Changing a minibinder against VapC45 PIN like domain-containing protein

Target sequence: MSDVGDIAKWCAQRGHEKVVLRTQRPNLLNALEEVGIRSVNEPSNLVLWLDDEINEGEPWSFASPDADVVIEASLPTYRGVHALAVETDRAVILTSDGDSYRRIEFIEGSTRFKNIVPVPHEALTQSAEQAGFKLVDRWIDWSMEEPSPGDPCHLSLFRNLK

Starting binder: SKEEKLVAMVRKILKEMKPDVDRKWNKVRKAKEKYGDTKSVRKLRRDVKKDLKQQLDDRIAEALAAQ

Every structure and binding outcome here comes from prediction, and none has been measured.

Round 1 tries A8K+M9I+N26Q, and the model finds the binder about as likely to bind as before. All three positions lie on the binder's first helix, and none holds a lasting contact with the target before or after, which probably explains the indifference. The starting sequence remains the working design.

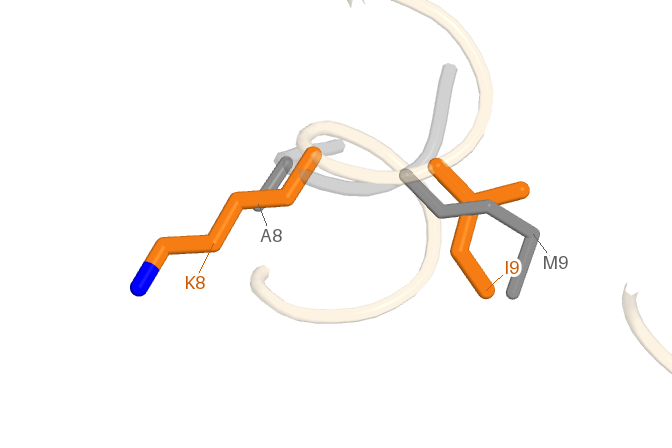
A8K and M9I, with old side chains gray and new ones orange; target residues, blue in close-ups, are too distant to appear here. Dashes in these pictures mark polar contacts in a single prediction; the description keeps to bonds found in a majority of the models.

Round 2, E3D+W25Y+L56W, leaves predicted stability about level and is not kept. Binder Asp3 preserves the salt bridge to target Arg102, but the shorter side chain stops packing against Ile104 and Phe113. Binder Tyr25 still rests on target Met1, while losing tryptophan's contacts with Glu87 and Thr88 and its hydrogen bond to the Val86 backbone. On the second helix, Trp56 trades target Val86 for Ile93 and a hydrogen bond to the Val81 backbone. Gains and losses may cancel.

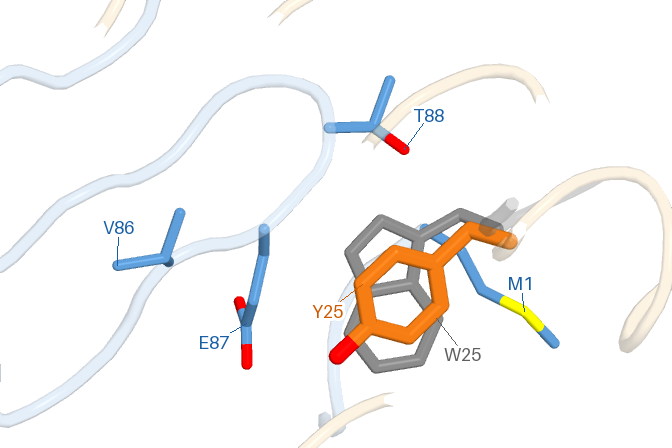
W25Y beside target Met1, Val86, Glu87 and Thr88.

In round 3, M9L+N26A+K32Q makes no real difference to predicted binding and is dropped. Binder positions 9 and 26 again stay clear of the target. Neutral Gln32 gives up the salt bridge from binder Lys32 to target Asp6, which seems dispensable here, perhaps because binder Arg45 also pairs with that aspartate.

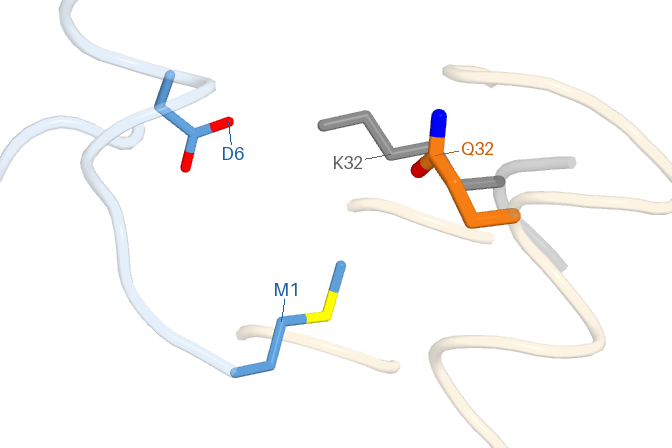
K32Q with target Met1 and Asp6.

Round 4 brings K32L+R45K, which is predicted to stabilize the complex. Binder Leu32 loses the bridge to target Asp6 and only grazes Met1. On the second helix, Lys45 keeps a salt bridge to target Asp6 without arginine's additional packing. One positive partner may suit that aspartate in this arrangement, but the contacts do not clearly explain the gain, and neither change can be credited alone. Both enter the working design.

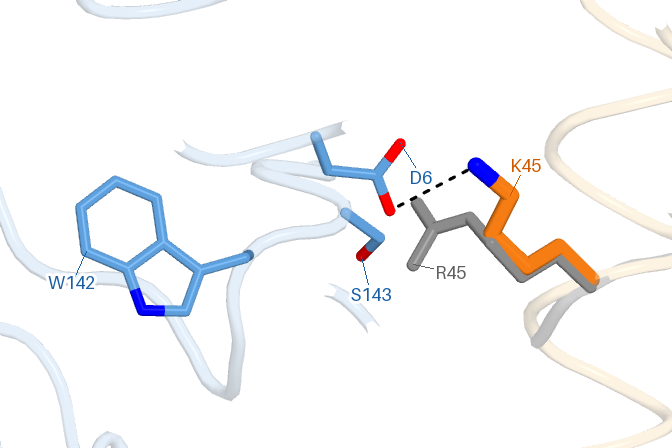
R45K among target Asp6, Trp142 and Ser143.

Round 5 tests E3D+D22P+R42G, and the likelihood of binding holds steady, by the model. Binder Asp3 again pairs with target Arg102, while positions 22 and 42 remain at the fringe of the interface. Elsewhere, binder Lys18 loses its hydrogen bond to target Thr88, and binder Lys49 its bridge to target Asp141, at no evident net cost. The changes are set aside.

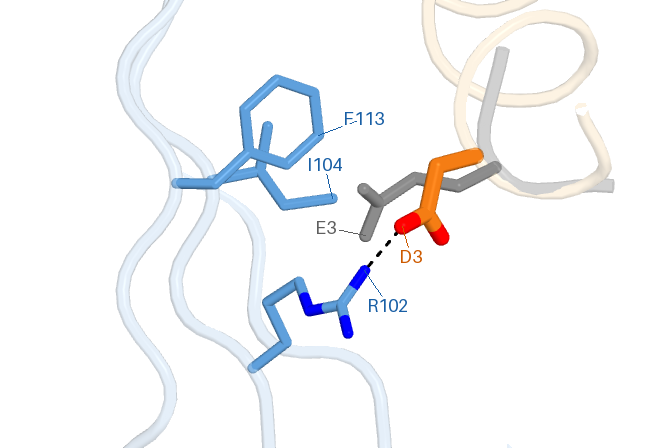
E3D next to target Arg102, Ile104 and Phe113.

With K50R+D57N in round 6, predicted stability is essentially unchanged, so the working design stands. Binder position 50 finds no regular partner with either side chain. Asn57, like the aspartate it replaces, lies against target Ala83 and hydrogen bonds to its backbone, suggesting that this contact needs no charge.

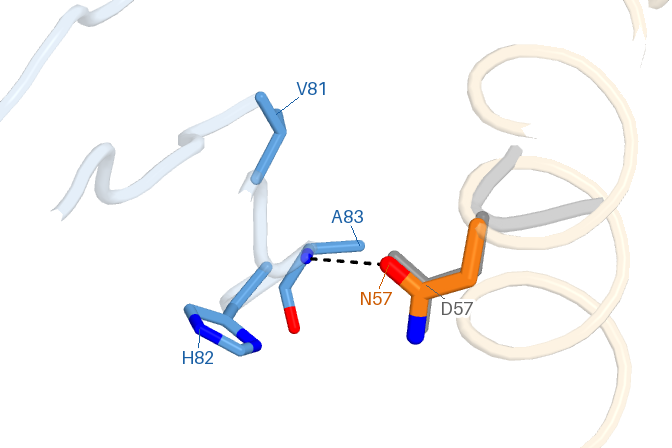
D57N alongside target Val81, His82 and Ala83.

Round 7, V10E+R29F, makes the binder far less likely to bind, by the model, and is discarded. Binder Val10 had packed against target Phe106, and binder Arg29 had brushed target Met1. Neither replacement holds a contact, and the binder docks differently. A carboxylate is costly to bury against an aromatic ring, so Glu10 is a plausible cause, although Phe29 cannot be ruled out.

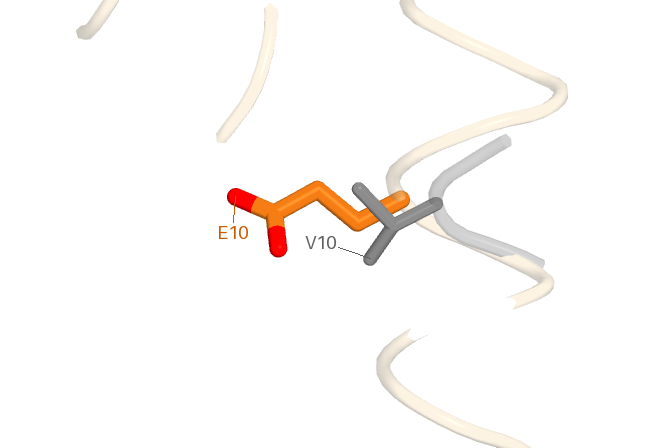
V10E, with the old binder overlaid on the new pose and no target residue near enough to draw.

Round 8 introduces L14K+V21Q, which is predicted to destabilize the complex and is not adopted. On the first helix, Leu14 had nestled against target Ala91 and Phe106, whereas Lys14 lies against Val86. Binder Gln21 loses valine's contact with target Val86, and the backbone hydrogen bonds made by binder Lys18 and Trp25 also go. Putting polar groups on this nonpolar stretch of target strands is the likely problem, though the two changes are not separated.

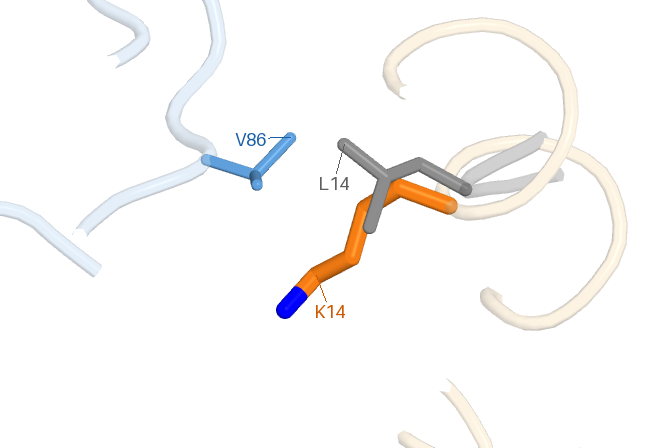
L14K near target Val86, with the old binder overlaid on the new pose.

For round 9, R42H+K45Y, the model sees binding as about equally likely. Binder His42 turns a marginal position into a hydrogen bond with the backbone of target Ser143. Binder Tyr45 replaces the salt bridge to target Asp6 with a hydrogen bond and packs against Met1 and Asp6. That aspartate apparently accepts a neutral donor too, but neither change is carried forward.

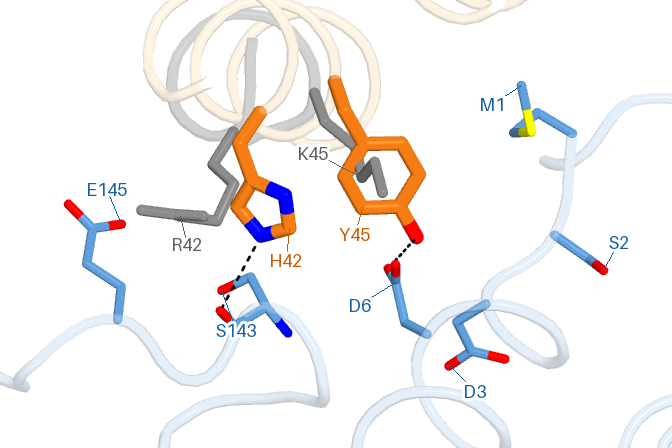
K45Y and R42H with target residues including Met1, Asp6, Ser143 and Glu145.

Round 10 makes L6F+K53N, with no appreciable shift in predicted stability. Binder Phe6 fills out leucine's light contact with target Val81, Ile93 and Thr95 and reaches Ile104. Binder Lys53 had stretched along target Ala83, Leu84 and Ala85; asparagine keeps the Ala83 contact and hydrogen bonds to the backbone of Leu84 and Val86. A fuller-looking interface brings no advantage here, and the pair is left out.

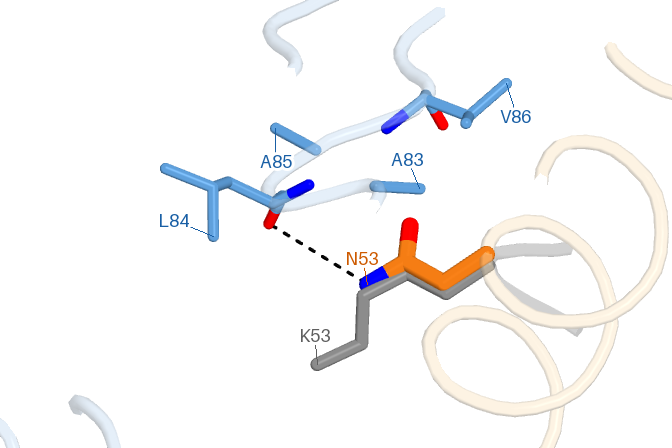
K53N against target Ala83, Leu84, Ala85 and Val86.

In round 11, D47N+A61E+L64R is predicted to neither stabilize nor destabilize the complex. On the binder's second helix, positions 47 and 61 stay off the target, and Arg64 skims target Val81 just as leucine did. These sites seem too peripheral for charge to matter much, and the working design stays put.

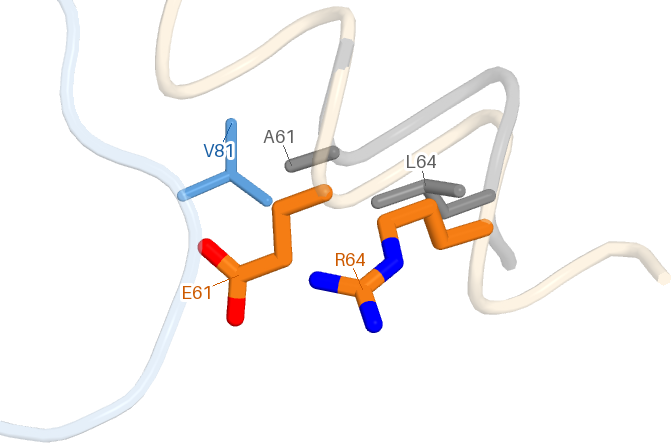
L64R and A61E, shown with target Val81.

Round 12 tries R42F+K49L, and the model makes this binder less likely to bind. Binder Leu49 cannot form lysine's salt bridge to target Asp141, while binder Phe42 swaps a faint contact with target Glu145 for faint ones with Asp6 and Lys9. The same bridge vanishes harmlessly in round 5, so its loss is an incomplete explanation. Replacing two positive residues with hydrophobic ones beside an acidic loop may be what hurts. The pair is rejected.

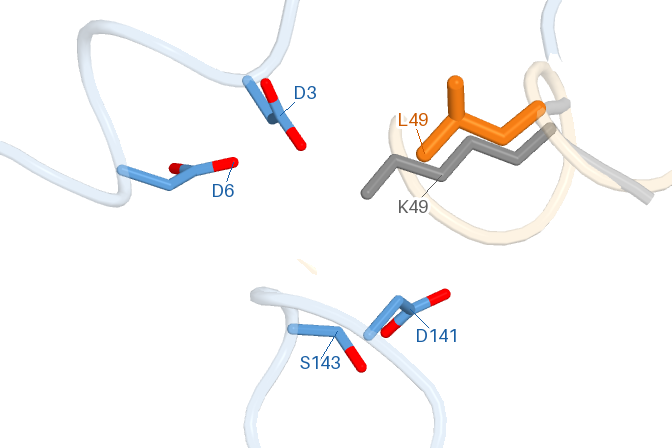
K49L with target Asp3, Asp6, Asp141 and Ser143.

Round 13, E3M+V7Y+L52Y, comes out about even in predicted binding and is not retained. Binder Met3 touches target Arg102 but forfeits the salt bridge. The larger Tyr7 adds target Ile104 and Phe106 to valine's contacts with Thr111 and Phe113, and binder Tyr52 sits on target Val86 as leucine did. Extra aromatic packing may offset the lost charge pair.

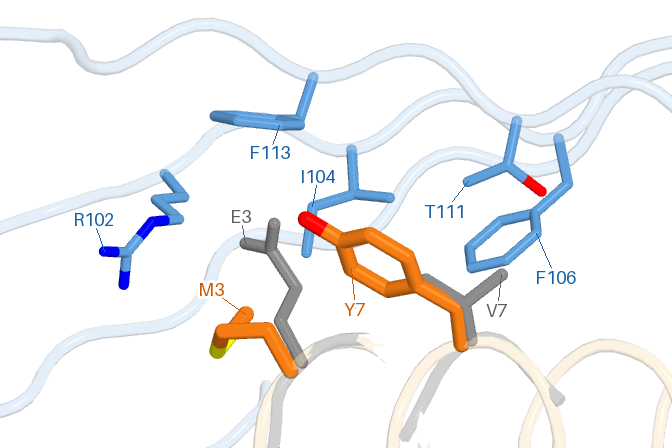
V7Y and E3M facing target Arg102, Ile104, Phe106, Thr111 and Phe113.

After K45R+D57N+R59N in round 14, the complex is predicted to be about as stable as before, and nothing is kept. Binder Arg45 maintains the bridge to target Asp6 and adds contacts with Met1 and the Ser2 backbone. Binder Asn57 again holds target Ala83, and position 59 remains uninvolved. Since arginine returns without a penalty, lysine at 45 may not by itself explain round 4.

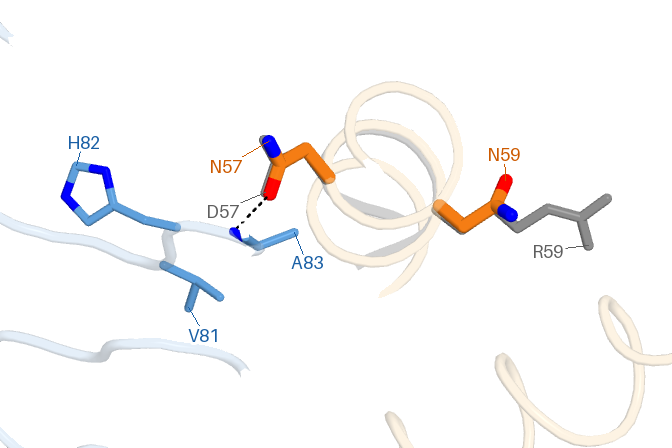
D57N and R59N, shown with target Val81, His82 and Ala83.

Round 15 tests V28L+L52A, which leaves the modelled chance of binding much the same. Binder Leu28 meets target Met1 more loosely than valine did, while little Ala52 still reaches target Val86. With alanine, leucine and tyrosine all making that contact, size at binder position 52 looks flexible. The working design is unchanged.

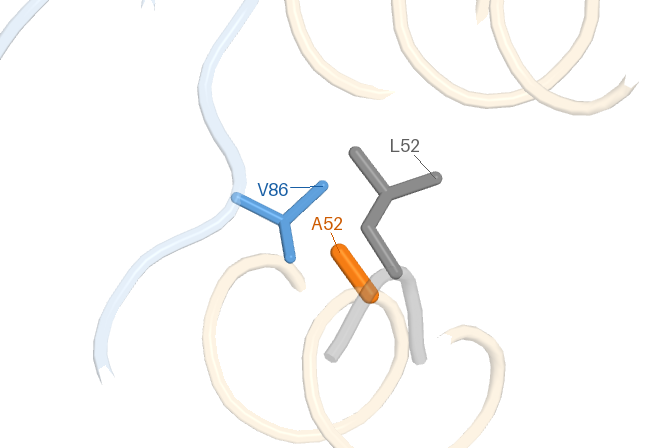
L52A beside target Val86.

Round 16, M17Q+R29E+K53M, is predicted to destabilize the complex severely and is discarded. Beforehand, binder Met17 lightly touched target Val86, binder Arg29 grazed target Met1, and binder Lys53 lay along the target strand from Ala83 to Ala85. Afterwards the model cannot place the binder reliably, so there are no new contacts to read. The shift toward negative charge could be unwelcome near the target's acidic residues, but no single change can be blamed, and round 10 tolerates a neutral residue at 53.

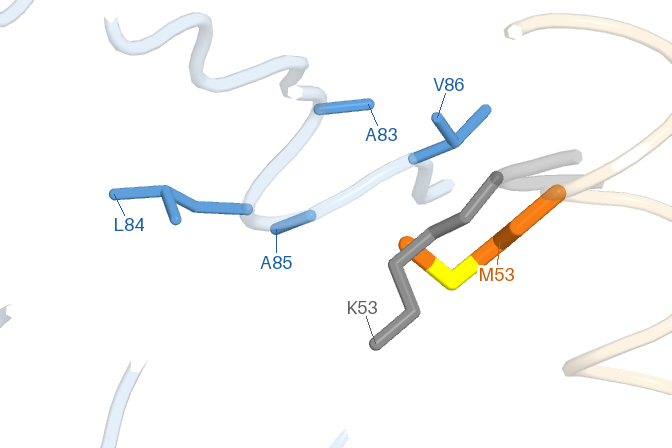
K53M with target Ala83, Leu84, Ala85 and Val86.

Round 17 brings V10T+L32R+D57N, and the binder is more likely to bind, by the model. Binder Thr10, uncharged and shaped like valine, keeps the contact with target Phe106 that glutamate lost. Binder Arg32 replaces a glancing touch on target Met1 with a salt bridge to Asp6, and binder Asn57 retains its hold on target Ala83. Binder Lys18 also gains a bridge to target Asp89. D57N has twice appeared without a gain, which points toward the other changes or the combination. All three join the working design.

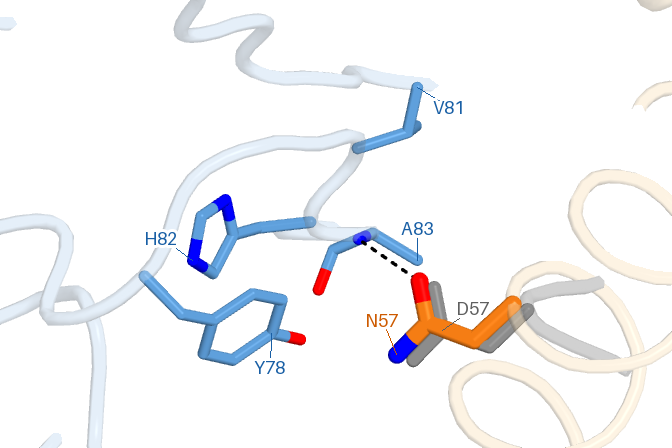
D57N among target Tyr78, Val81, His82 and Ala83.

In round 18, M9I+T38I has no notable effect on predicted binding and is dropped. Neither binder position 9 nor position 38, in the loop between the helices, engages the target with its old or new side chain, so the isoleucines presumably have nothing to grip.

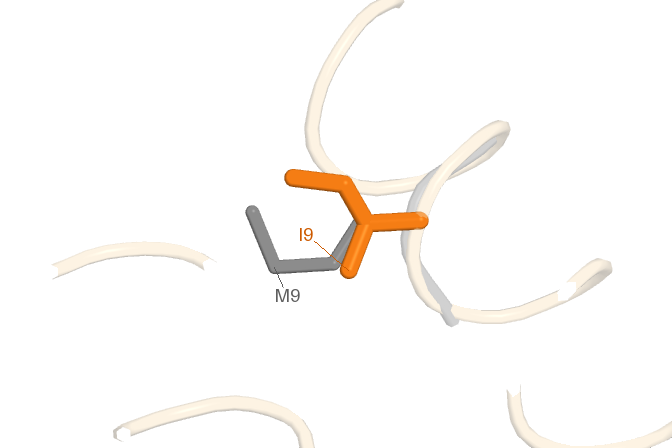
M9I, with no target residue within drawing distance.

Round 19 tries V7I+I60F, and predicted stability stays about where it is. Binder Ile7 moves from target Ile104 and Phe113 to Phe106 and Thr111. Binder Phe60 keeps target Val81 and adds Ile93, but binder Leu6 loses its packing on those same residues. Contact seems merely redistributed, and the changes are not taken up.

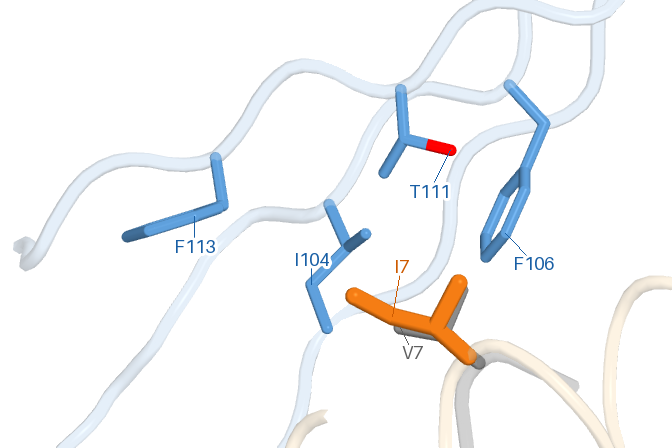
V7I near target Ile104, Phe106, Thr111 and Phe113.

The best design overall is the one from round 17. It differs from the start by V10T+K32R+R45K+D57N and is far more likely to bind, by the model, with a confidently predicted interface.

Final binder: SKEEKLVAMTRKILKEMKPDVDRKWNKVRKAREKYGDTKSVRKLKRDVKKDLKQQLNDRIAEALAAQ

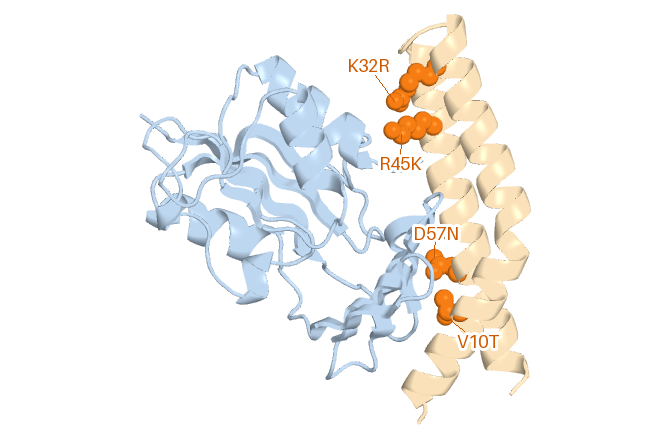
The final complex, with the target pale blue, the binder pale orange and side chains that differ from the start as orange spheres.

The predictions favor a binder that covers the nonpolar faces of the target's strands with uncharged side chains. On the first helix, Leu6, Val7, valine or threonine at 10, and Leu14 cover target Ala91, Ile93, Ile104, Phe106 and Phe113, while binder Trp25 meets target Met1 and the Val86 backbone. On the second helix, nonpolar residues at 52, 56 and 60 cover target Val81, Ala83 and Val86. Binder positions 53 and 57 follow that same strand, with lysine or asparagine suiting the former and asparagine or aspartate the latter.

Around this core, the predictions favor positive side chains facing the target's acidic residues: binder Arg32 and Lys45 toward target Asp6, binder Lys18 toward target Asp89, and the second helix's lysines and arginines toward target Asp141 and Glu145. Individual salt bridges often appear dispensable, and neither added bulk nor changes away from the interface bring a predicted gain. The things to avoid, all inferred from combined changes, are charge at binder positions 10 and 14, a polar residue at 21, hydrophobic residues at 42 and 49 together, and a strong shift toward negative charge at 29 and 53.